Engineer: The target is a PilZ domain-containing protein from Desulfobacterales, possibly just one domain of it: MKERKIFVTDDNKFIIVCPICQKEENVSVSEYKDANQPSRIRHKCKCGHTHQLLLERRKFYRRETCLHGVCIGEKNSTEGMLVKDLSLIGMKFEIENKQDFISVGKKLFVEFFLDDEQKTLVRKEVVIKIVSGSLIGAEFCGAEPDDPMDTAIESYLIP

The starting design is an 86-residue minibinder: SNHRFDPAMIDAVKIHRAIEQNGEKLSPDVVEAMKKLYEIAREGRSEGMKERKREVYRSLSEDDKRQLIEVFRNNGIPYTLSVVQQ

Backbone model:
């Protein structure tokens, strides 16, 4: 039995095309806890075929981007940055000029525009994980419930 | 992948920060001008963008122009500052 990876949308649904009868279904899943781990289910088509599915959310999807912003260090010093990719858990960005406050393990704030219609401004705290020349890999700090910045990023990545 | 920095877009982020950090201490006319400059900048590059920014600046009193220049200088907003002073 081949396990099929299927992405669940924000409204807890997924779309599947049965390999036997070729019918397309928009399937609702029962709510599950907000876990970052994939869920395994069996879904039975109306034709009788049973799918083995690995459901996951697009939280780990990384979108290549070209978003403009600043990173903010000690004493509110700012450095222009270009966000190169974005996910729900982190980002990679390029800085204009090398800065002493950017090193592995350091926390800093980032502010950048999404390139949605509203040009939404995102503010997040990050921890630097990787520094490779002018390219910085960082993870978002904290998982505060109902953070409007997390909602903005999620809507941007998974519309 | 396109690695081009747009200094107008970077300045837009900095203008937004400057409004939040300094707005209560600034002339209301300066704050309104900064909001207009922010909106123009966040659109990204466009034809006529520089002249639209200059018109906002020209509409200010001389005292307000000095205040805007000072707040932009103090908040590291160099591209927009260079545009409006032409």
């Amino acid at each position: 039995m081949k396990e099929r990876k299927i992405f669940v949308t924000d409204d807890n649904k997924f779309i599947i095309v049965c390999p036997i009868c070729q019918k397309e279904e928009n399937v609702s899943v029962s709510e599950y806890k907000d876990a970052n781990q994939p869920s395994r289910i069996r879904h039975k088509c109306k034709c009788g075929h049973t799918h083995q599915l690995l459901l996951e959310r697009r939280k780990f999807y990384r979108r290549e981007t070209c978003l403009h912003g600043v990173c903010i260090g000690e004493k509110n010093s700012t450095e222009g940055m270009l966000v190169k990719d974005l996910s729900l858990i982190g980002m990679k960005f390029e800085i204009e000029n090398k800065q002493d406050f950017i090193s592995v393990g350091k926390k800093l704030f980032v502010e950048f525009f999404l390139d949605d219609e509203q040009k939404t401004l995102v503010r997040k705290e990050v921890v630097i994980k990787i520094v490779s020349g002018s390219l910085i890999g960082a993870e978002f700090c904290g998982a505060e419930p109902d953070d409007p910045m997390d909602t903005a990023i999620e809507s941007y990545l998974i519309p | 992948s396109n690695h081009r920095f747009d200094p107008a877009m970077i300045d837009a982020v900095k203008i937004h920060r400057a409004i939040e950090q300094n707005g209560e201490k600034l002339s209301p006319d300066v704050v309104e001008a900064m909001k207009k400059l922010y909106e123009i900048a966040r659109e990204g590059r466009s034809e006529g963008m520089k002249e639209r920014k200059r018109e906002v600046y020209r509409s200010l009193s001389e005292d307000d122009k000095r205040q805007l220049i000072e707040v932009f200088r103090n908040n590291g907003i160099p591209y927009t500052l260079s545009v409006v002073q032409q």

Where do they meet?

Analyst: Mostly on the target's strands, including H68, V70, M81, L82, E111, F113, L121 and R123, with loop residues such as E96 and K119 alongside. The binder approaches with its N-terminal loop and first two helices. Every structure and every change in binding here comes from computation, with no measurement to confirm it.

Engineer: The starting design is the first parent, the design to beat. What does F5L+H16Y+E20D+Q21R do?

Analyst: It ranks far lower. In the binder's N-terminal loop, F5 lies against target M81, L82, E94, I95 and E96. The smaller leucine picks up G80 but loses E94 and I95. On helix 1, Y16 still meets target L121, D20 keeps the salt bridge to R123, and R21 only grazes N76, as Q21 does. Losing the aromatic ring is a plausible cause, though the substitutions aren't separated.

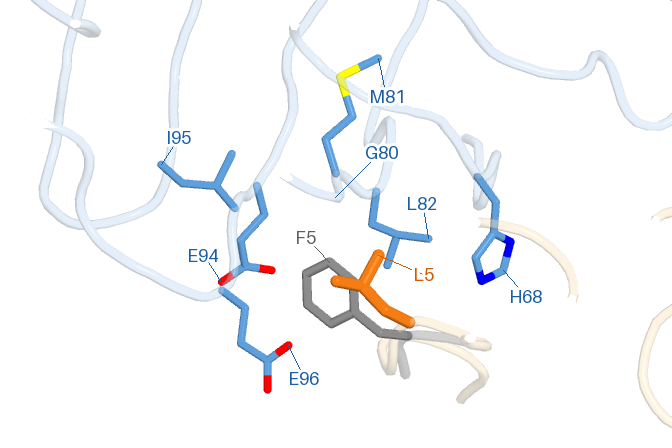
F5L among target H68, G80, M81, L82, E94, I95 and E96, with the old side chain gray, the new one orange and target residues blue. Dashes in these pictures mark polar contacts in a single prediction; the discussion ignores those that don't recur across predictions.

Engineer: What about E43Q, in helix 2?

Analyst: Predicted binding is essentially unchanged, so the parent stays. Glutamate and glutamine both just brush target K119. A negative charge near lysine might look useful, but so glancing a contact seems to contribute little.

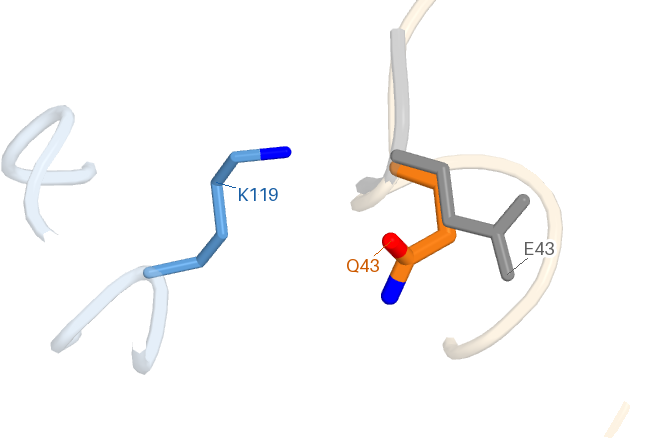
E43Q beside target K119.

Engineer: And Y38I, on the same helix?

Analyst: It ranks about level and isn't kept. The tyrosine rests on target F113, while the shorter isoleucine has no lasting contact with the target. Binder V13 also trades target L121 for G69, and binder E20 loses its salt bridge to R123. These contacts appear dispensable, perhaps because other binder residues also cover F113.

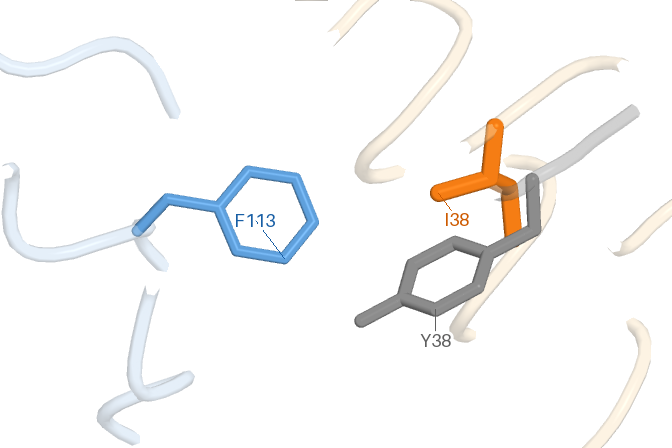
Y38I near target F113.

Engineer: How does R42K fare?

Analyst: It is predicted to boost binding, and becomes the parent. From helix 2, the arginine lies against target F113 and K119 and hydrogen-bonds to the backbone of Q118 and K119. Lysine gives up those side-chain bonds, keeping the packing and the bond from its own backbone to K119. The contacts don't explain the gain, though a slimmer side chain may fit this spot more easily.

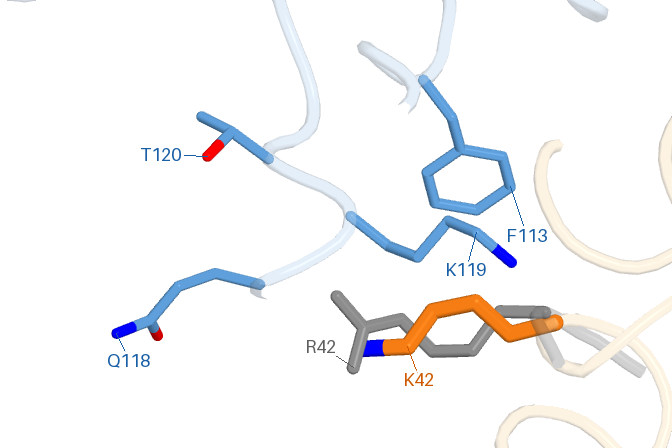
R42K with target F113, Q118, K119 and T120.

Engineer: With K42 in place, what does E20D do alone?

Analyst: The ranking hardly moves, and E20 stays. Aspartate is a carbon shorter, and this time the salt bridge to target R123 is gone. That suggests the bridge is worth little, as is common for charge pairs exposed to water, and that E20D is unlikely to explain the first round by itself.

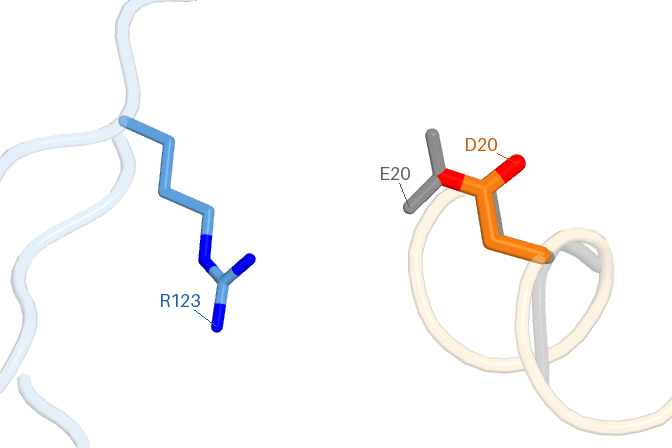
E20D near target R123.

Engineer: Next is M9P, early in helix 1.

Analyst: No clear change in binding is predicted, so the parent stands. Proline touches target H68 and F113 just as methionine does, and a helix's first turn usually tolerates it. Elsewhere, binder H16 gains a hydrogen bond to target R123, while binder V13 leaves L121 and binder K42 loses its backbone bond to K119.

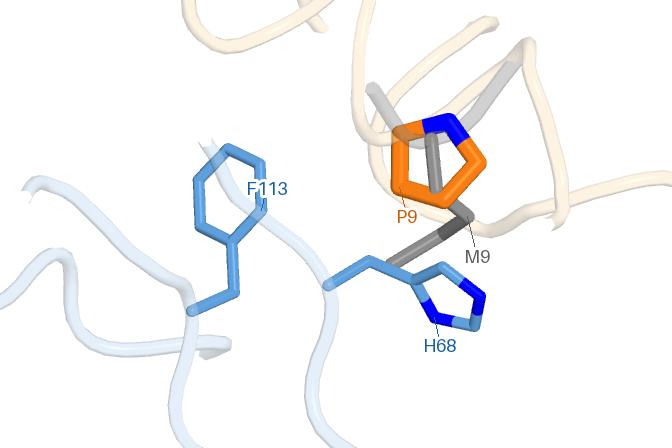
M9P against target H68 and F113.

Engineer: What happens with D6E+I10V+A12V+H16F?

Analyst: That set is predicted to diminish binding sharply. In the parent, loop residue D6 lies against target H68 and makes a backbone hydrogen bond to it. On helix 1, I10 meets H68 and G80, A12 meets F113, and H16 meets L121. The variant can't be placed reliably, so its contacts are unknown. Shrinking I10 while enlarging A12 could spoil a close fit, but no single substitution can be blamed.

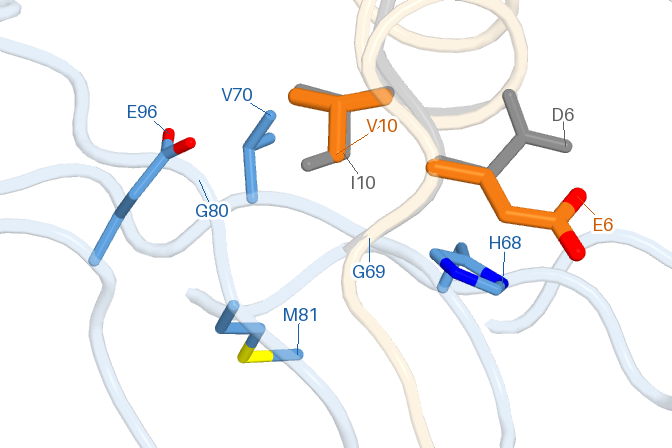
I10V and D6E with target H68, G69, V70, G80, M81 and E96.

Engineer: And I10V+A12R+R17K+E20M, all in helix 1?

Analyst: It ranks far below the parent, with no trustworthy model of the complex. The parent's R17 lies along target I72 and E111 and forms a salt bridge with E111, which lysine may not reproduce. Methionine can't pair with target R123, and arginine may crowd F113 where A12 sits. This round and the previous one both shrink I10 and enlarge A12, which casts suspicion on those changes without isolating either.

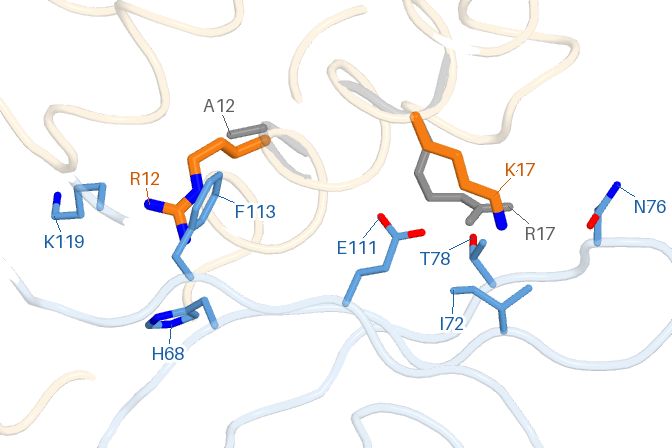
R17K and A12R, laid onto the parent's pose, with target H68, I72, N76, T78, E111, F113 and K119.

Engineer: What comes of M9P+E43Q+R45K+P78L?

Analyst: This combination ranks higher, and all of it carries forward into a new parent. P9 keeps methionine's contacts with target H68 and F113, and Q43 now settles against target K119. Position 45, in a loop, and position 78, in helix 5, make no sustained target contact before or after. As with M9P alone, binder V13 leaves L121 and binder K42 loses its backbone bond to K119.

M9P and E43Q each make little difference singly, so the gain may come from their combination or from indirect effects of the other two on the binder's fold. The contacts don't settle it.

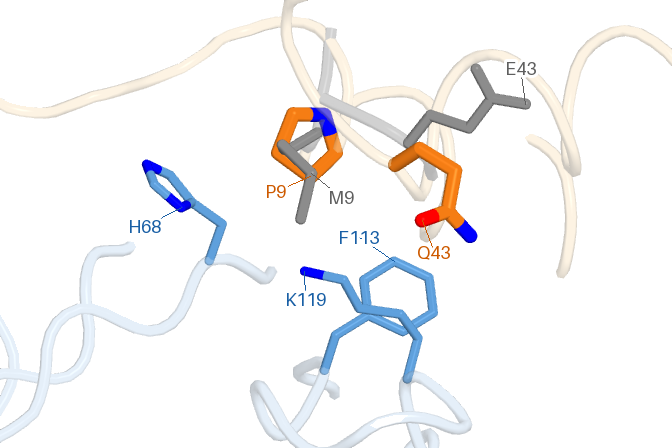
M9P and E43Q with target H68, F113 and K119.

Engineer: On that parent, how about R52K?

Analyst: It comes out roughly even and is set aside. This helix 3 position keeps its positive charge and stays clear of the target. Binder H3 picks up a contact with target C66, without evident benefit.

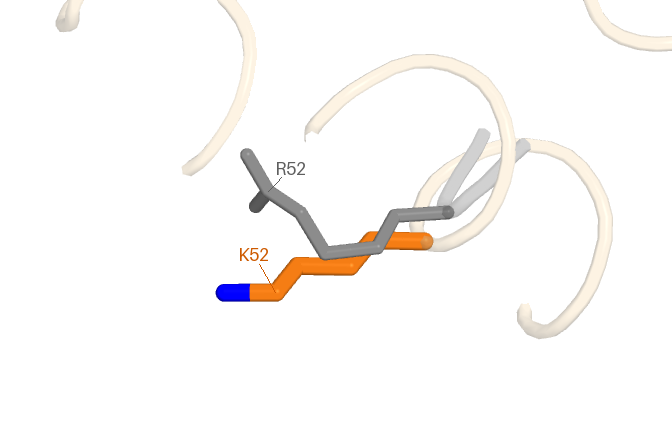
R52K, with no target residue close enough to draw.

Engineer: And Q67E, in helix 4?

Analyst: Binding is predicted to stay much the same, and so does the parent. Neither side chain engages the target, which probably explains why the added negative charge goes unnoticed.

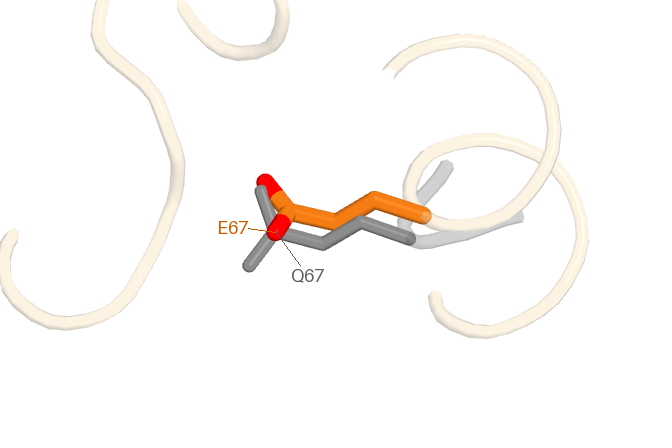
Q67E, with no target residue near enough to show.

Engineer: What does F5M do?

Analyst: It is predicted to diminish binding, so F5 remains. Methionine reaches the same target residues, M81, L82, E94, I95 and E96, and adds G80, but neighboring binder R4 loses its backbone hydrogen bond to target H68. A rigid, flat ring may hold this loop in place better than a flexible chain. That would also fit the first round, where leucine replaces the ring.

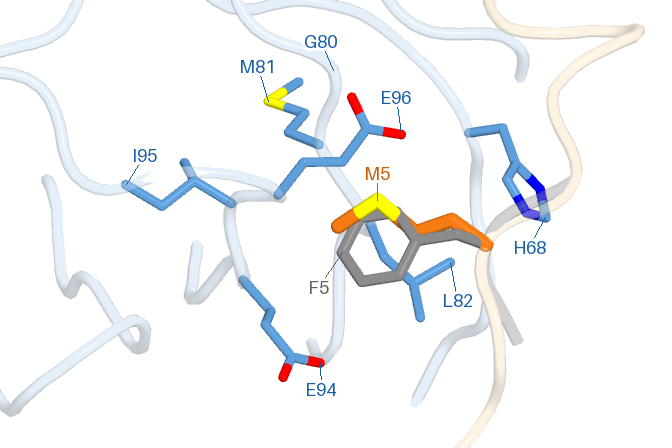
F5M among target H68, G80, M81, L82, E94, I95 and E96.

Engineer: Then V13P+K36E+Q43E+G76N?

Analyst: The variant ranks much lower, and its position on the target is uncertain. The parent's V13 sits mid-helix against target V70, E111 and F113. Proline there, unlike at position 9, would probably break the helix's hydrogen bonding, making it the leading suspect, though unproven. Q43E restores the starting residue beside target K119, and binder K36 and G76 have no regular contact with the target.

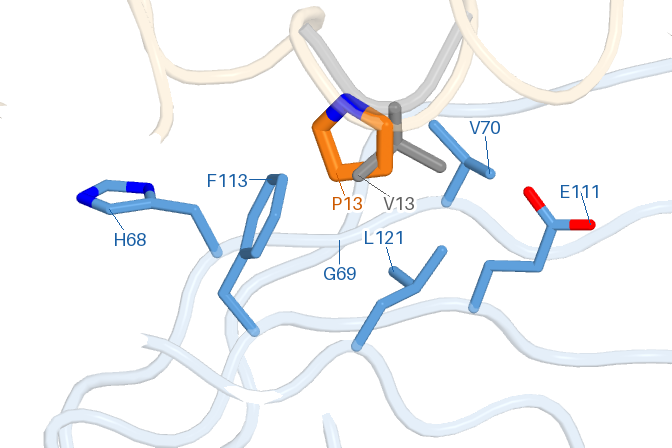
V13P with target H68, G69, V70, E111, F113 and L121.

Engineer: How does R4Q+P9L+V13S+K14I compare?

Analyst: A large drop in binding is predicted, with no dependable pose to inspect. In the parent, R4 touches target C66 and bonds through its backbone to H68, P9 meets H68 and F113, and K14 lies against V70. Serine at 13 would put a small polar group against the greasy V70 and F113. That could be costly, but the other substitutions may share the blame.

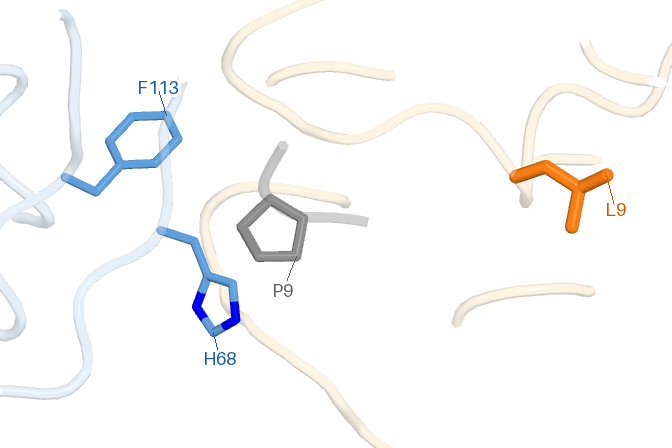
P9L, laid onto the parent's pose, with target H68 and F113.

Engineer: What about F5L+A12L+H16N+E20R?

Analyst: It ranks far lower, and the model can't seat it with confidence. It removes the F5 ring and adds bulk where A12 faces target F113. It also shortens H16, which in this parent touches target L121 and hydrogen-bonds to R123. Arginine at 20 would face that same R123, turning attraction into likely repulsion. Any of these could contribute.

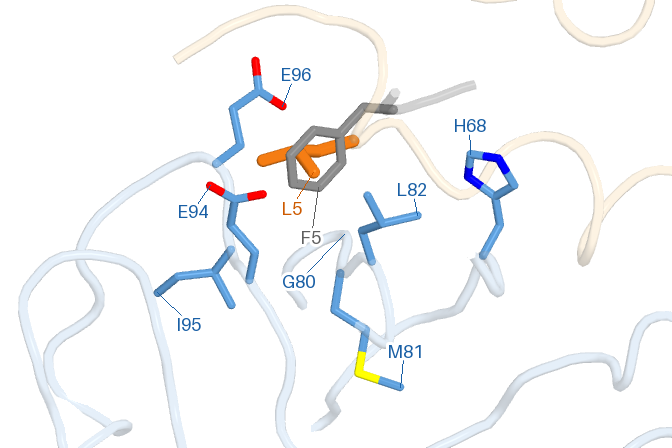
F5L with target H68, G80, M81, L82, E94, I95 and E96.

Engineer: And R4Q+P9Q+K14S+K42L?

Analyst: These are predicted to diminish binding greatly, and the bound arrangement is left unresolved. They alter the parent's contacts with target C66 at position 4, H68 and F113 at 9, V70 at 14, and F113 and K119 at 42. They also remove three positive charges. Lost packing or changed electrostatics could be responsible, and this round can't distinguish them.

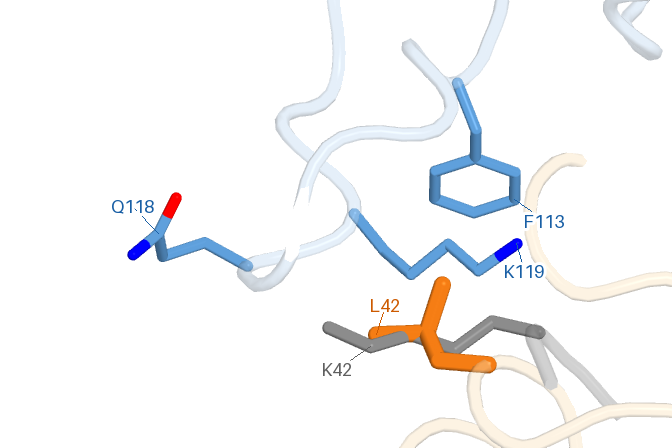
K42L, laid onto the parent's pose, with target F113, Q118 and K119.

Engineer: Which design comes out best overall?

Analyst: The one carrying M9P+R42K+E43Q+R45K+P78L. It ranks far higher than the start, and its interface is predicted with confidence.

Its sequence is: SNHRFDPAPIDAVKIHRAIEQNGEKLSPDVVEAMKKLYEIAKQGKSEGMKERKREVYRSLSEDDKRQLIEVFRNNGILYTLSVVQQ

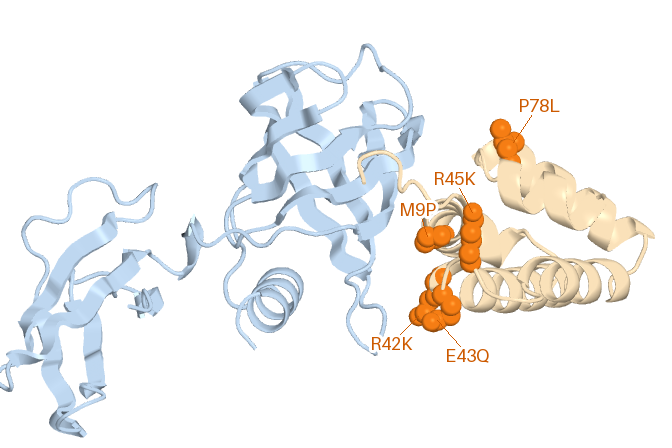
The final complex, with the target pale blue, the binder pale orange and side chains that differ from the start as orange spheres.

Engineer: So what does this target want from a binder?

Analyst: The predictions favor phenylalanine at binder position 5, over target M81 and L82, with the backbone of binder 4 and 6 bonded to target H68. At 42 they prefer lysine to arginine against target F113 and K119. Those side-chain preferences rest on single substitutions.

More tentatively, they favor keeping helix 1's close fit across target H68, V70 and F113: proline or methionine at 9, nonpolar I10 and V13, and a small A12. Binder K14 on V70, H16 on L121 and R17 paired with E111 accompany that fit. Binder positions 38, 43, 52 and 67 tolerate the changes tried, and E20's salt bridge appears optional.

The predictions argue against replacing the ring at 5. From combined substitutions only, they also caution against bulk at 12, proline or serine at 13, and a positive charge facing target R123.